The binder covered a surface of its target, a YCII-related domain-containing protein from Actinomycetes, where a helix rich in nonpolar side chains lay beside several strands and their connecting loops. The structures were computer models, and the effect of each replacement on binding was likewise calculated, with nothing measured in the laboratory.

Target sequence: MKYMLMIHANVEAMSEGLGWELADIRAMVNYMHQLNKELADSGELLDAQGLGNPEQSKKVQARPDGEPVITDGPFPEAKEVLAGYWLVDVADERRVVEIATRISVTPGPGGAPVNQPVQIHPIGEAPEV

Starting binder sequence: SSSVSSENMSKLSIKEQIVEIIKLMVPDPEETIEDLGLDEYEDKELVKRLADVLMKKKLKNPLLAILIAILIALLMKMANQ

Predicted starting complex, target first:
Amino acid sequence: MKYMLMIHANVEAMSEGLGWELADIRAMVNYMHQLNKELADSGELLDAQGLGNPEQSKKVQARPDGEPVITDGPFPEAKEVLAGYWLVDVADERRVVEIATRISVTPGPGGAPVNQPVQIHPIGEAPEV
Amino acid sequence: SSSVSSENMSKLSIKEQIVEIIKLMVPDPEETIEDLGLDEYEDKELVKRLADVLMKKKLKNPLLAILIAILIALLMKMANQ
């Protein structure tokens, strides 16, 4: 069963940066590398990407006449912006919740869990009944 | 010969910490470290350059954008002191 797991940038994450030291950032990086390695070794990881600076993003919406309206970043800081994702193929929903929980408790300032919200969404076609 | 029995990250200069982050996140760190110009720029400018480098290297770390945001917040904190 395939799922997308998503993390978003928000005001809460930026506020937590005020207590961060570079050693805490190193611990977070190591934790995420280890998690991705475990998921790759188990064959569950299909892809994982961190997205670029939100200011580099664009939104395109067609007008009724088909002409594009293009809006450059940044998005409002009060809104959530997709920051990164995992694509996984797992046995069931229990397993994707376990993975999301491990992402959510990524070490933050002083090694304390950041409790990052992780959105999960099923991917692909549901089996036909 | 003497040996240091313990070290921690808080003893490292900002430049030394930047080097350790590059070693962790970048597959070919030597070229990246040279390109930063560690001896040419002040710490604040070096951290901005680090953020730009990390964004360009297509790192397969889904928290990359959050890590960069944390780096920028740390820089702003230091700049305001």

In the starting design, the binder's first helix lay against target Leu22, Arg26 and Val29. Its fourth helix reached from the target's strands across to Trp20 and Ile25, and the loop leading into that helix made hydrogen bonds to target Asn36 and Gly50. Each trial altered the best design so far and was compared with it.

## Trial 1: Pro62 to Leu

Binder Pro62, at the start of the fourth helix, rested on target Ala48, Gln49, Gly84, Tyr85 and Trp86. Replacing it with Leu was predicted to be harmful, and Pro stayed. The variant could not be placed reliably on the target, so its contacts were unknown. Proline's compact ring restrains the backbone and suits the first turn of a helix, and the longer Leu may have fitted this site less well.

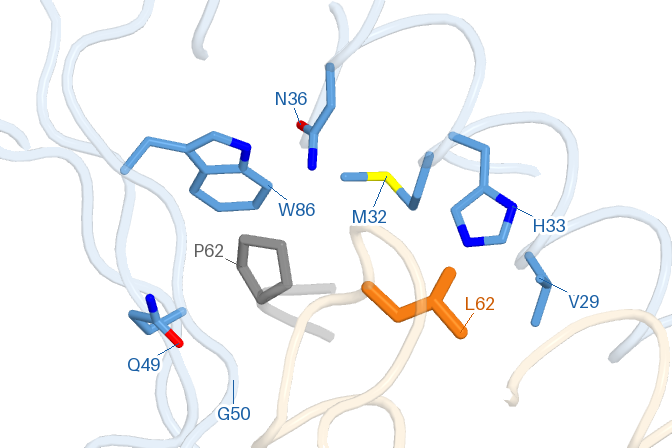
Pro62 to Leu, with the variant laid onto the earlier design's pose, showing the old side chain in gray, the new one in orange, and target Val29, Met32, His33, Asn36, Gln49, Gly50 and Trp86 in blue. Only one of the repeated predictions is pictured each time, with dashes for its possible hydrogen bonds; only those that persist from model to model count as bonds in the text.

## Trial 2: Leu59 to Ser and Leu63 to Met

Binder Leu59, in the loop before the fourth helix, only grazed target Gly50, while Leu63, within the helix, touched target Ile7 and Met32. With Ser and Met in their places, the design scored far above the start, and both replacements were carried forward.

The binder shifted on the target. Ser59 formed a hydrogen bond between its backbone and that of Gly50, and Met63 added target Met28, Ile103, Thr106 and Gln116 to the old contacts. Binder Met9 also gained a backbone hydrogen bond to target Glu21, while packing along the fourth helix was rearranged. The flexible, unbranched Met probably reached farther into a largely nonpolar pocket, but neither replacement was tried alone, so the gain belonged to the pair.

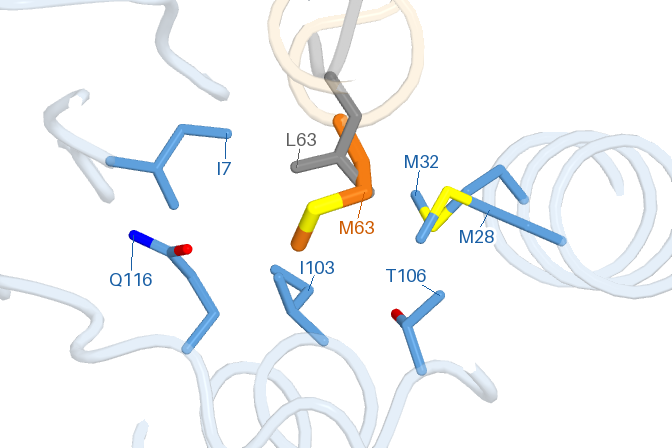
Leu63 to Met, with target Ile7, Met28, Met32, Ile103, Thr106 and Gln116.

## Trial 3: Ser59 to His

Binder Ser59, which held target Gly50 through its backbone, was changed to His. The replacement was predicted to be harmless but brought no gain, so Ser remained. His59 made the same hydrogen bond. A bond between main-chain atoms needs no particular side chain, which probably explained why such different residues served equally well.

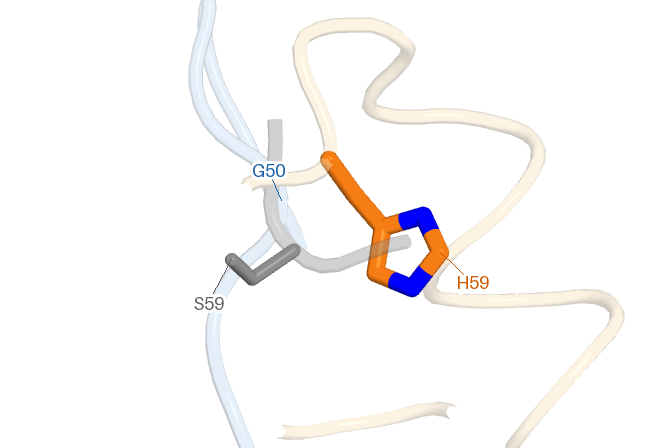
Ser59 to His, beside target Gly50.

## Trial 4: Glu20 to Leu and Lys58 to Thr

Glu20, in the binder's first helix, lay against target Leu22, whereas Lys58, in its third helix, had no consistent partner. The predicted effect of changing them to Leu and Thr was neutral, and neither was kept.

Leu20 still touched Leu22, and Thr58 found no lasting contact. Elsewhere, binder Met25 gained target Ile25, while binder Pro62 and Met63 lost target Ile7. The even result could have meant either two unimportant replacements or two that cancelled.

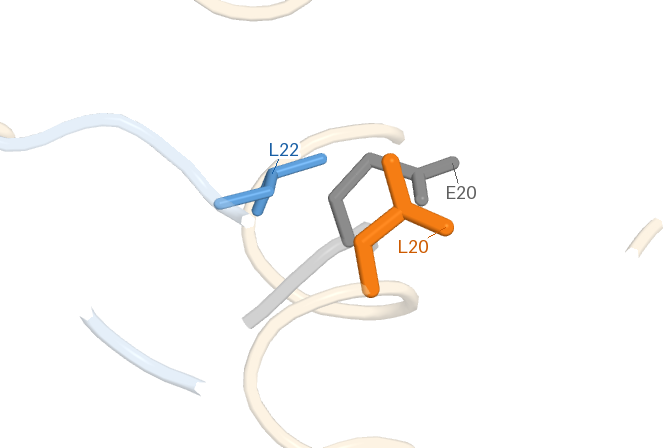
Glu20 to Leu, beside target Leu22.

## Trial 5: Asn61 to Glu and Leu67 to Met

Binder Asn61, a loop residue touching target Met32, became Glu, and Leu67, which met target Trp20 and Met28 from the fourth helix, became Met. This variant was a far poorer predicted binder and was set aside.

No dependable bound arrangement emerged, leaving no contacts to interpret. An Asn just before a helix often stabilizes its first turn, and Glu might have lost that role while bringing a charge near nonpolar Met32. The replacement at position 67 could also have been responsible.

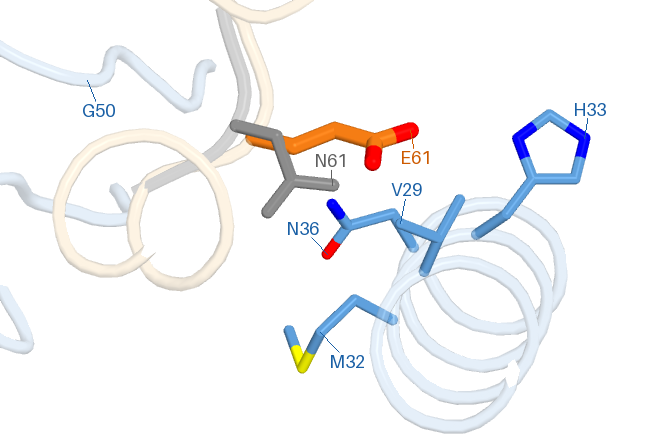
Asn61 to Glu, with target Val29, Met32, His33, Asn36 and Gly50.

## Trial 6: Glu20 to Leu

Binder Glu20, the neighbor of target Leu22, was now changed to Leu on its own. The predicted effect was strongly negative, and Glu was retained.

Leu20 preserved the contact with Leu22, but binder Met9 lost its backbone hydrogen bond to target Glu21. That loss may have contributed, although the contacts did not explain so large a drop. Comparison with trial 4 suggested that Thr58 had offset the cost there.

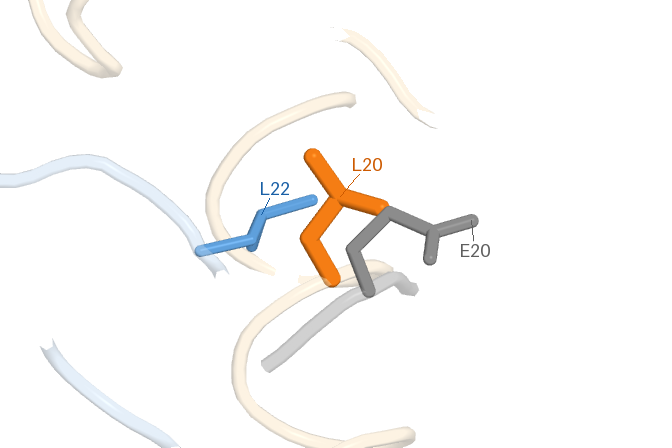
Glu20 to Leu, shown with target Leu22.

## Trial 7: Leu24 to Ile

In the binder's first helix, Leu24 leaned on target Ile25 and Arg26. Its replacement by Ile was predicted to be helpful, and this became the best design so far.

Ile24 kept both contacts and added target Leu22 and Val29, while binder Ile70 picked up target Gly17. Leu and Ile have the same size and similar hydrophobicity, but Ile branches closer to the backbone. The benefit therefore probably came from a shape that fitted better between successive turns of the target helix.

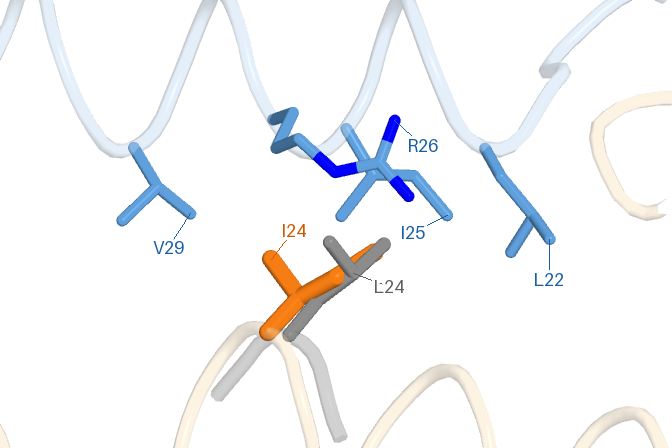
Leu24 to Ile, with target Leu22, Ile25, Arg26 and Val29.

## Trial 8: Met55 to Phe

Binder Met55, in the third helix, touched target Gly52. With Phe there, the design scored about level with the best design so far, and Met stayed. The ring reached target Asn53 as well as Gly52. Binder Ala69 and Ile70 gained target Met14, and Ile70 lost Gly17. The added contacts may have been too superficial to matter.

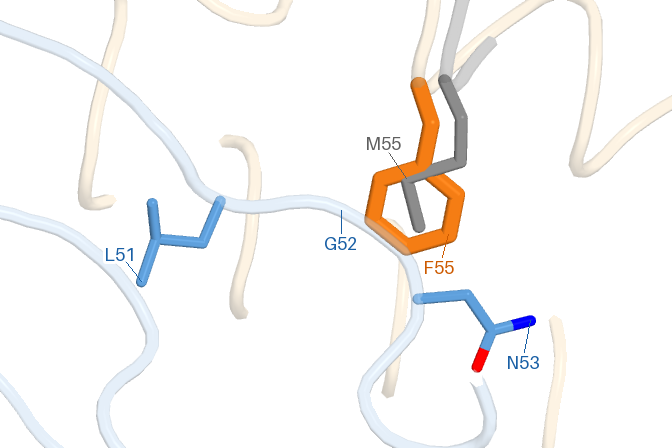
Met55 to Phe, with target Leu51, Gly52 and Asn53.

## Trial 9: Lys58 to Asn

Binder Lys58 at this stage only brushed target Gln49 and Gly50. Changing it to Asn gave a better predicted binder, and the replacement was carried forward.

Asn58 made only faint contact with target His33. Binder Met25 gained target Ile25, and binder Ile70 lost target Gly17. These small changes did not clearly explain the improvement. One possibility, also consistent with the apparent compensation by Thr58, was that a shorter, uncharged residue suited the end of the third helix and helped position the following loop.

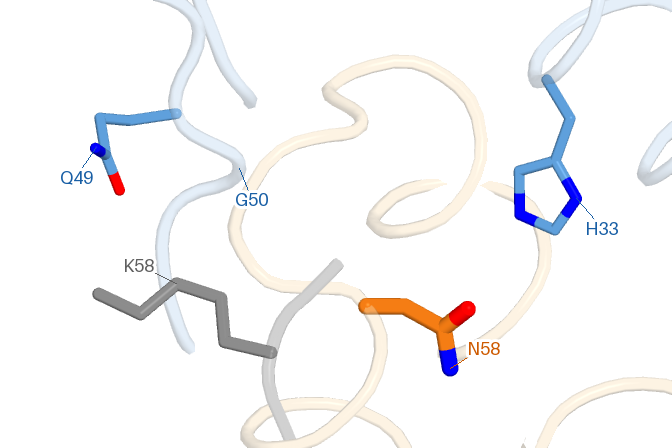
Lys58 to Asn, with target His33, Gln49 and Gly50.

## Trial 10: Met25 to Val and Leu64 to Phe

Both binder residues faced the target helix, Met25 touching its Ile25 and Val29, and Leu64 its Met28 and Val29. Changing them to Val and Phe was predicted to be very harmful, and the pair was dropped.

Val25 scarcely reached its former partners, and Phe64 made no stable contact. Val was plausibly too short and the rigid Phe ring too bulky for its place, although their separate costs could not be told apart. Being nonpolar was apparently not enough without the matching shape.

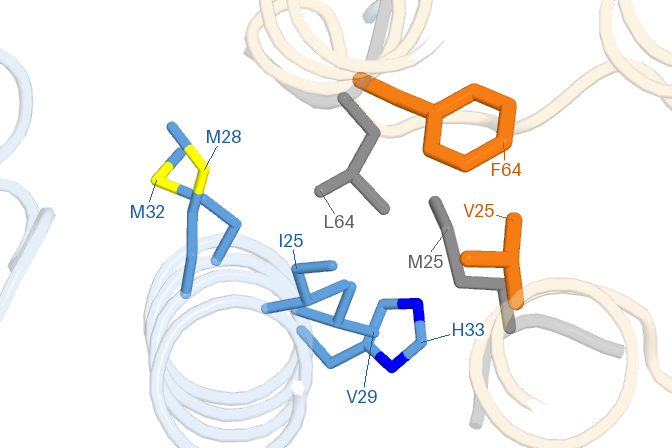
Leu64 to Phe and Met25 to Val, with target Ile25, Met28, Val29, Met32 and His33.

## Trial 11: Asn8 to Glu

Asn8, in the loop near the binder's amino terminus, lightly touched target Glu21. Replacing it with Glu made little predicted difference, so Asn remained.

Glu8 was just as marginal a contact. Binder Glu7 lost its salt bridge to target Arg26 and its hydrogen bond to the backbone of target Ala23, while binder Asn61 gained a hydrogen bond to target Asn36. Either these changes balanced, or the lost bonds had contributed little.

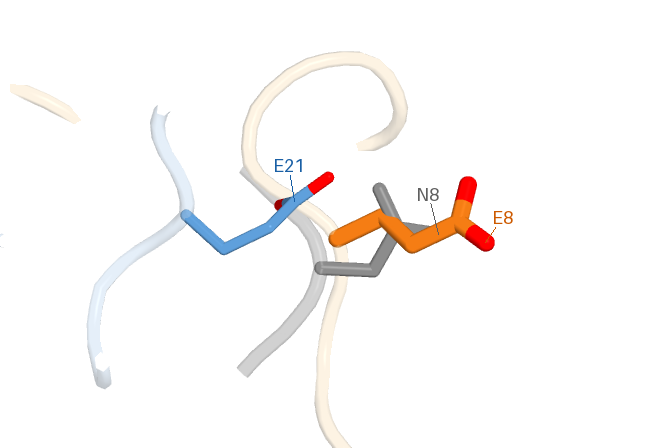
Asn8 to Glu, beside target Glu21.

## Trial 12: Met63 to Asn

Binder Met63 sat among target Ile7, Met28, Met32, Ile103, Thr106 and Gln116. The Asn variant scored far below the best design so far and was discarded.

Asn63 touched target Met32 and Trp86 and formed hydrogen bonds to Thr106 and the backbone of Ile103, but it no longer reached Ile7, Met28 or Gln116. Binder Glu7 also lost its main-chain bond to target Leu22. Burying an amide strips away the water it normally bonds with, and the new hydrogen bonds probably could not repay both that cost and the lost nonpolar packing.

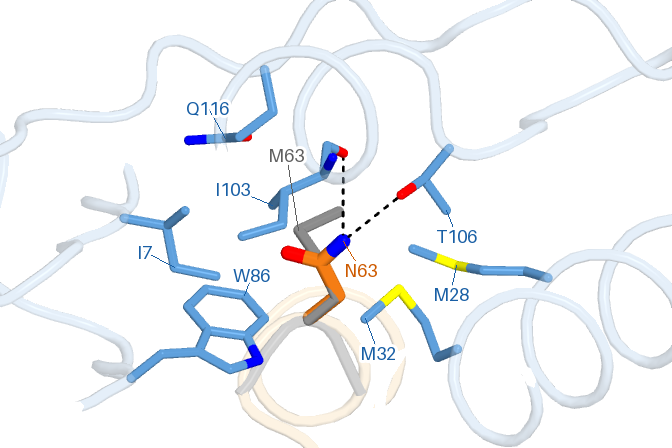
Met63 to Asn, with target Ile7, Met28, Met32, Trp86, Ile103, Thr106 and Gln116.

## Trial 13: Glu7 to Asp and Leu74 to Arg

Binder Glu7 made hydrogen bonds to the backbones of target Leu22 and Ala23 and a salt bridge to Arg26. Leu74, in the binder's fourth helix, just skimmed target Gly17. Changing them to Asp and Arg was predicted to be harmless, without benefit, and neither was adopted.

The shorter Asp7 gave up those interactions for a backbone hydrogen bond to target Glu21, which also brought two negative charges close together. Arg74 lay against target Leu18 and bonded to the backbone of target Trp20. Gains at one position may have balanced losses at the other.

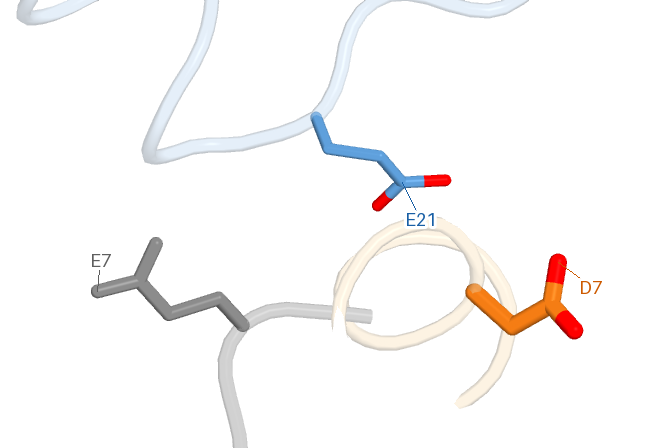
Glu7 to Asp, with the old binder laid onto the new pose beside target Glu21.

## Trial 14: Glu7 to His and Leu67 to Thr

Binder Glu7, with its links to target Leu22, Ala23 and Arg26, became His, while binder Leu67, resting on target Trp20 and Met28, became Thr. Together they had a large negative predicted effect, and the earlier residues stayed.

His7 made only glancing contacts, Thr67 kept Met28 but lost Trp20, and binder Met9 lost its hydrogen bond to target Glu21. Since Glu7's bonds had been disrupted in trials 11 and 13 without an overall penalty, the smaller, more polar Thr67 was a plausible cause, but it was never tested alone.

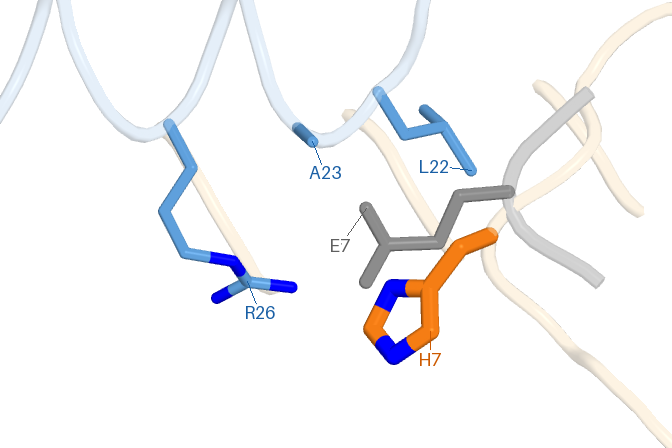
Glu7 to His, with target Leu22, Ala23 and Arg26.

## Trial 15: Pro62 to Leu

Binder Pro62 now touched target Ile7 as well as Ala48, Gln49, Gly84, Tyr85 and Trp86. In this setting, Leu made a far poorer predicted binder, and Pro was kept.

Leu62 retained only Ala48. Nearby, binder Lys60 lost its hydrogen bond to target Asn36, and binder Met63 lost target Thr106. Together with trial 1, this suggested that proline both fitted closely against the strands and held its neighbors in place.

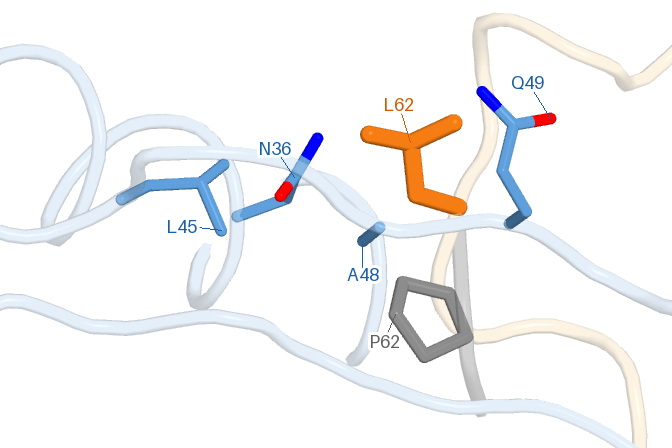
Pro62 to Leu, with the old binder laid onto the new pose near target Asn36, Leu45, Ala48 and Gln49.

## Trial 16: Lys60 to Ala

The binder's loop residue Lys60 used its backbone to form a hydrogen bond with target Asn36. Trimmed to Ala, it scored about the same, and Lys was left in place. Ala60 preserved the bond, which suggested that the long, charged side chain had added little.

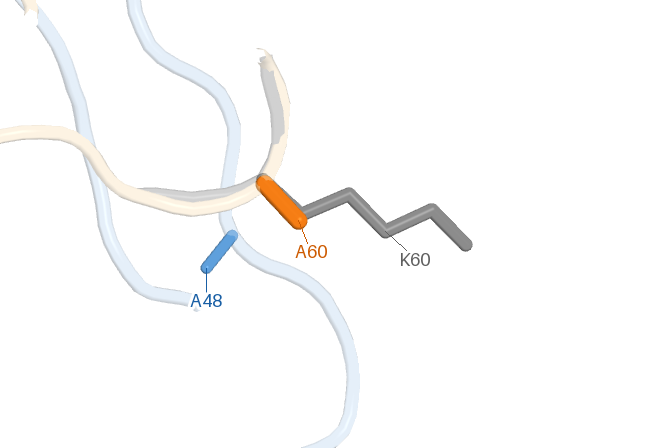
Lys60 to Ala, with target Ala48.

## The overall best design

The best design was the one from trial 9, carrying Leu24 to Ile, Lys58 to Asn, Leu59 to Ser and Leu63 to Met. It was a far better predicted binder than the start, and its interface was modelled with confidence.

Final binder sequence: SSSVSSENMSKLSIKEQIVEIIKIMVPDPEETIEDLGLDEYEDKELVKRLADVLMKKNSKNPMLAILIAILIALLMKMANQ

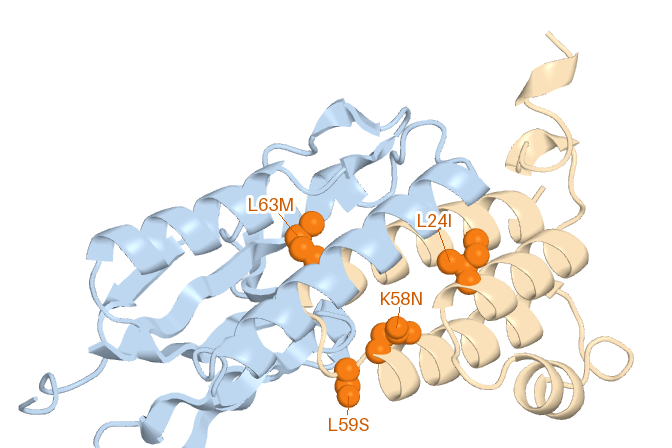
The whole final complex, with the target in pale blue, the binder in pale orange and the side chains that differ from the start as orange spheres.

The predictions favored a closely fitted nonpolar center, with binder Pro62 against the target's strands and a long, flexible Met63 in the pocket lined by target Ile7, Met28, Met32 and Ile103. Along the target helix, they preferred Ile to Leu at binder position 24. They also supported keeping binder Met25, Asn61, Leu64 and Leu67, though only through paired replacements.

Around that center, the predictions favored Glu over Leu at binder position 20 and Asn over Lys at 58, for reasons the contacts left unclear. Binder positions 59 and 60 held target Gly50 and Asn36 through the backbone and tolerated the alternative side chains tried once those bonds were in place. The changes to avoid were Leu in place of the proline, a short polar residue in the methionine pocket even when it added hydrogen bonds, and combinations that loosened the nonpolar packing along the target helix.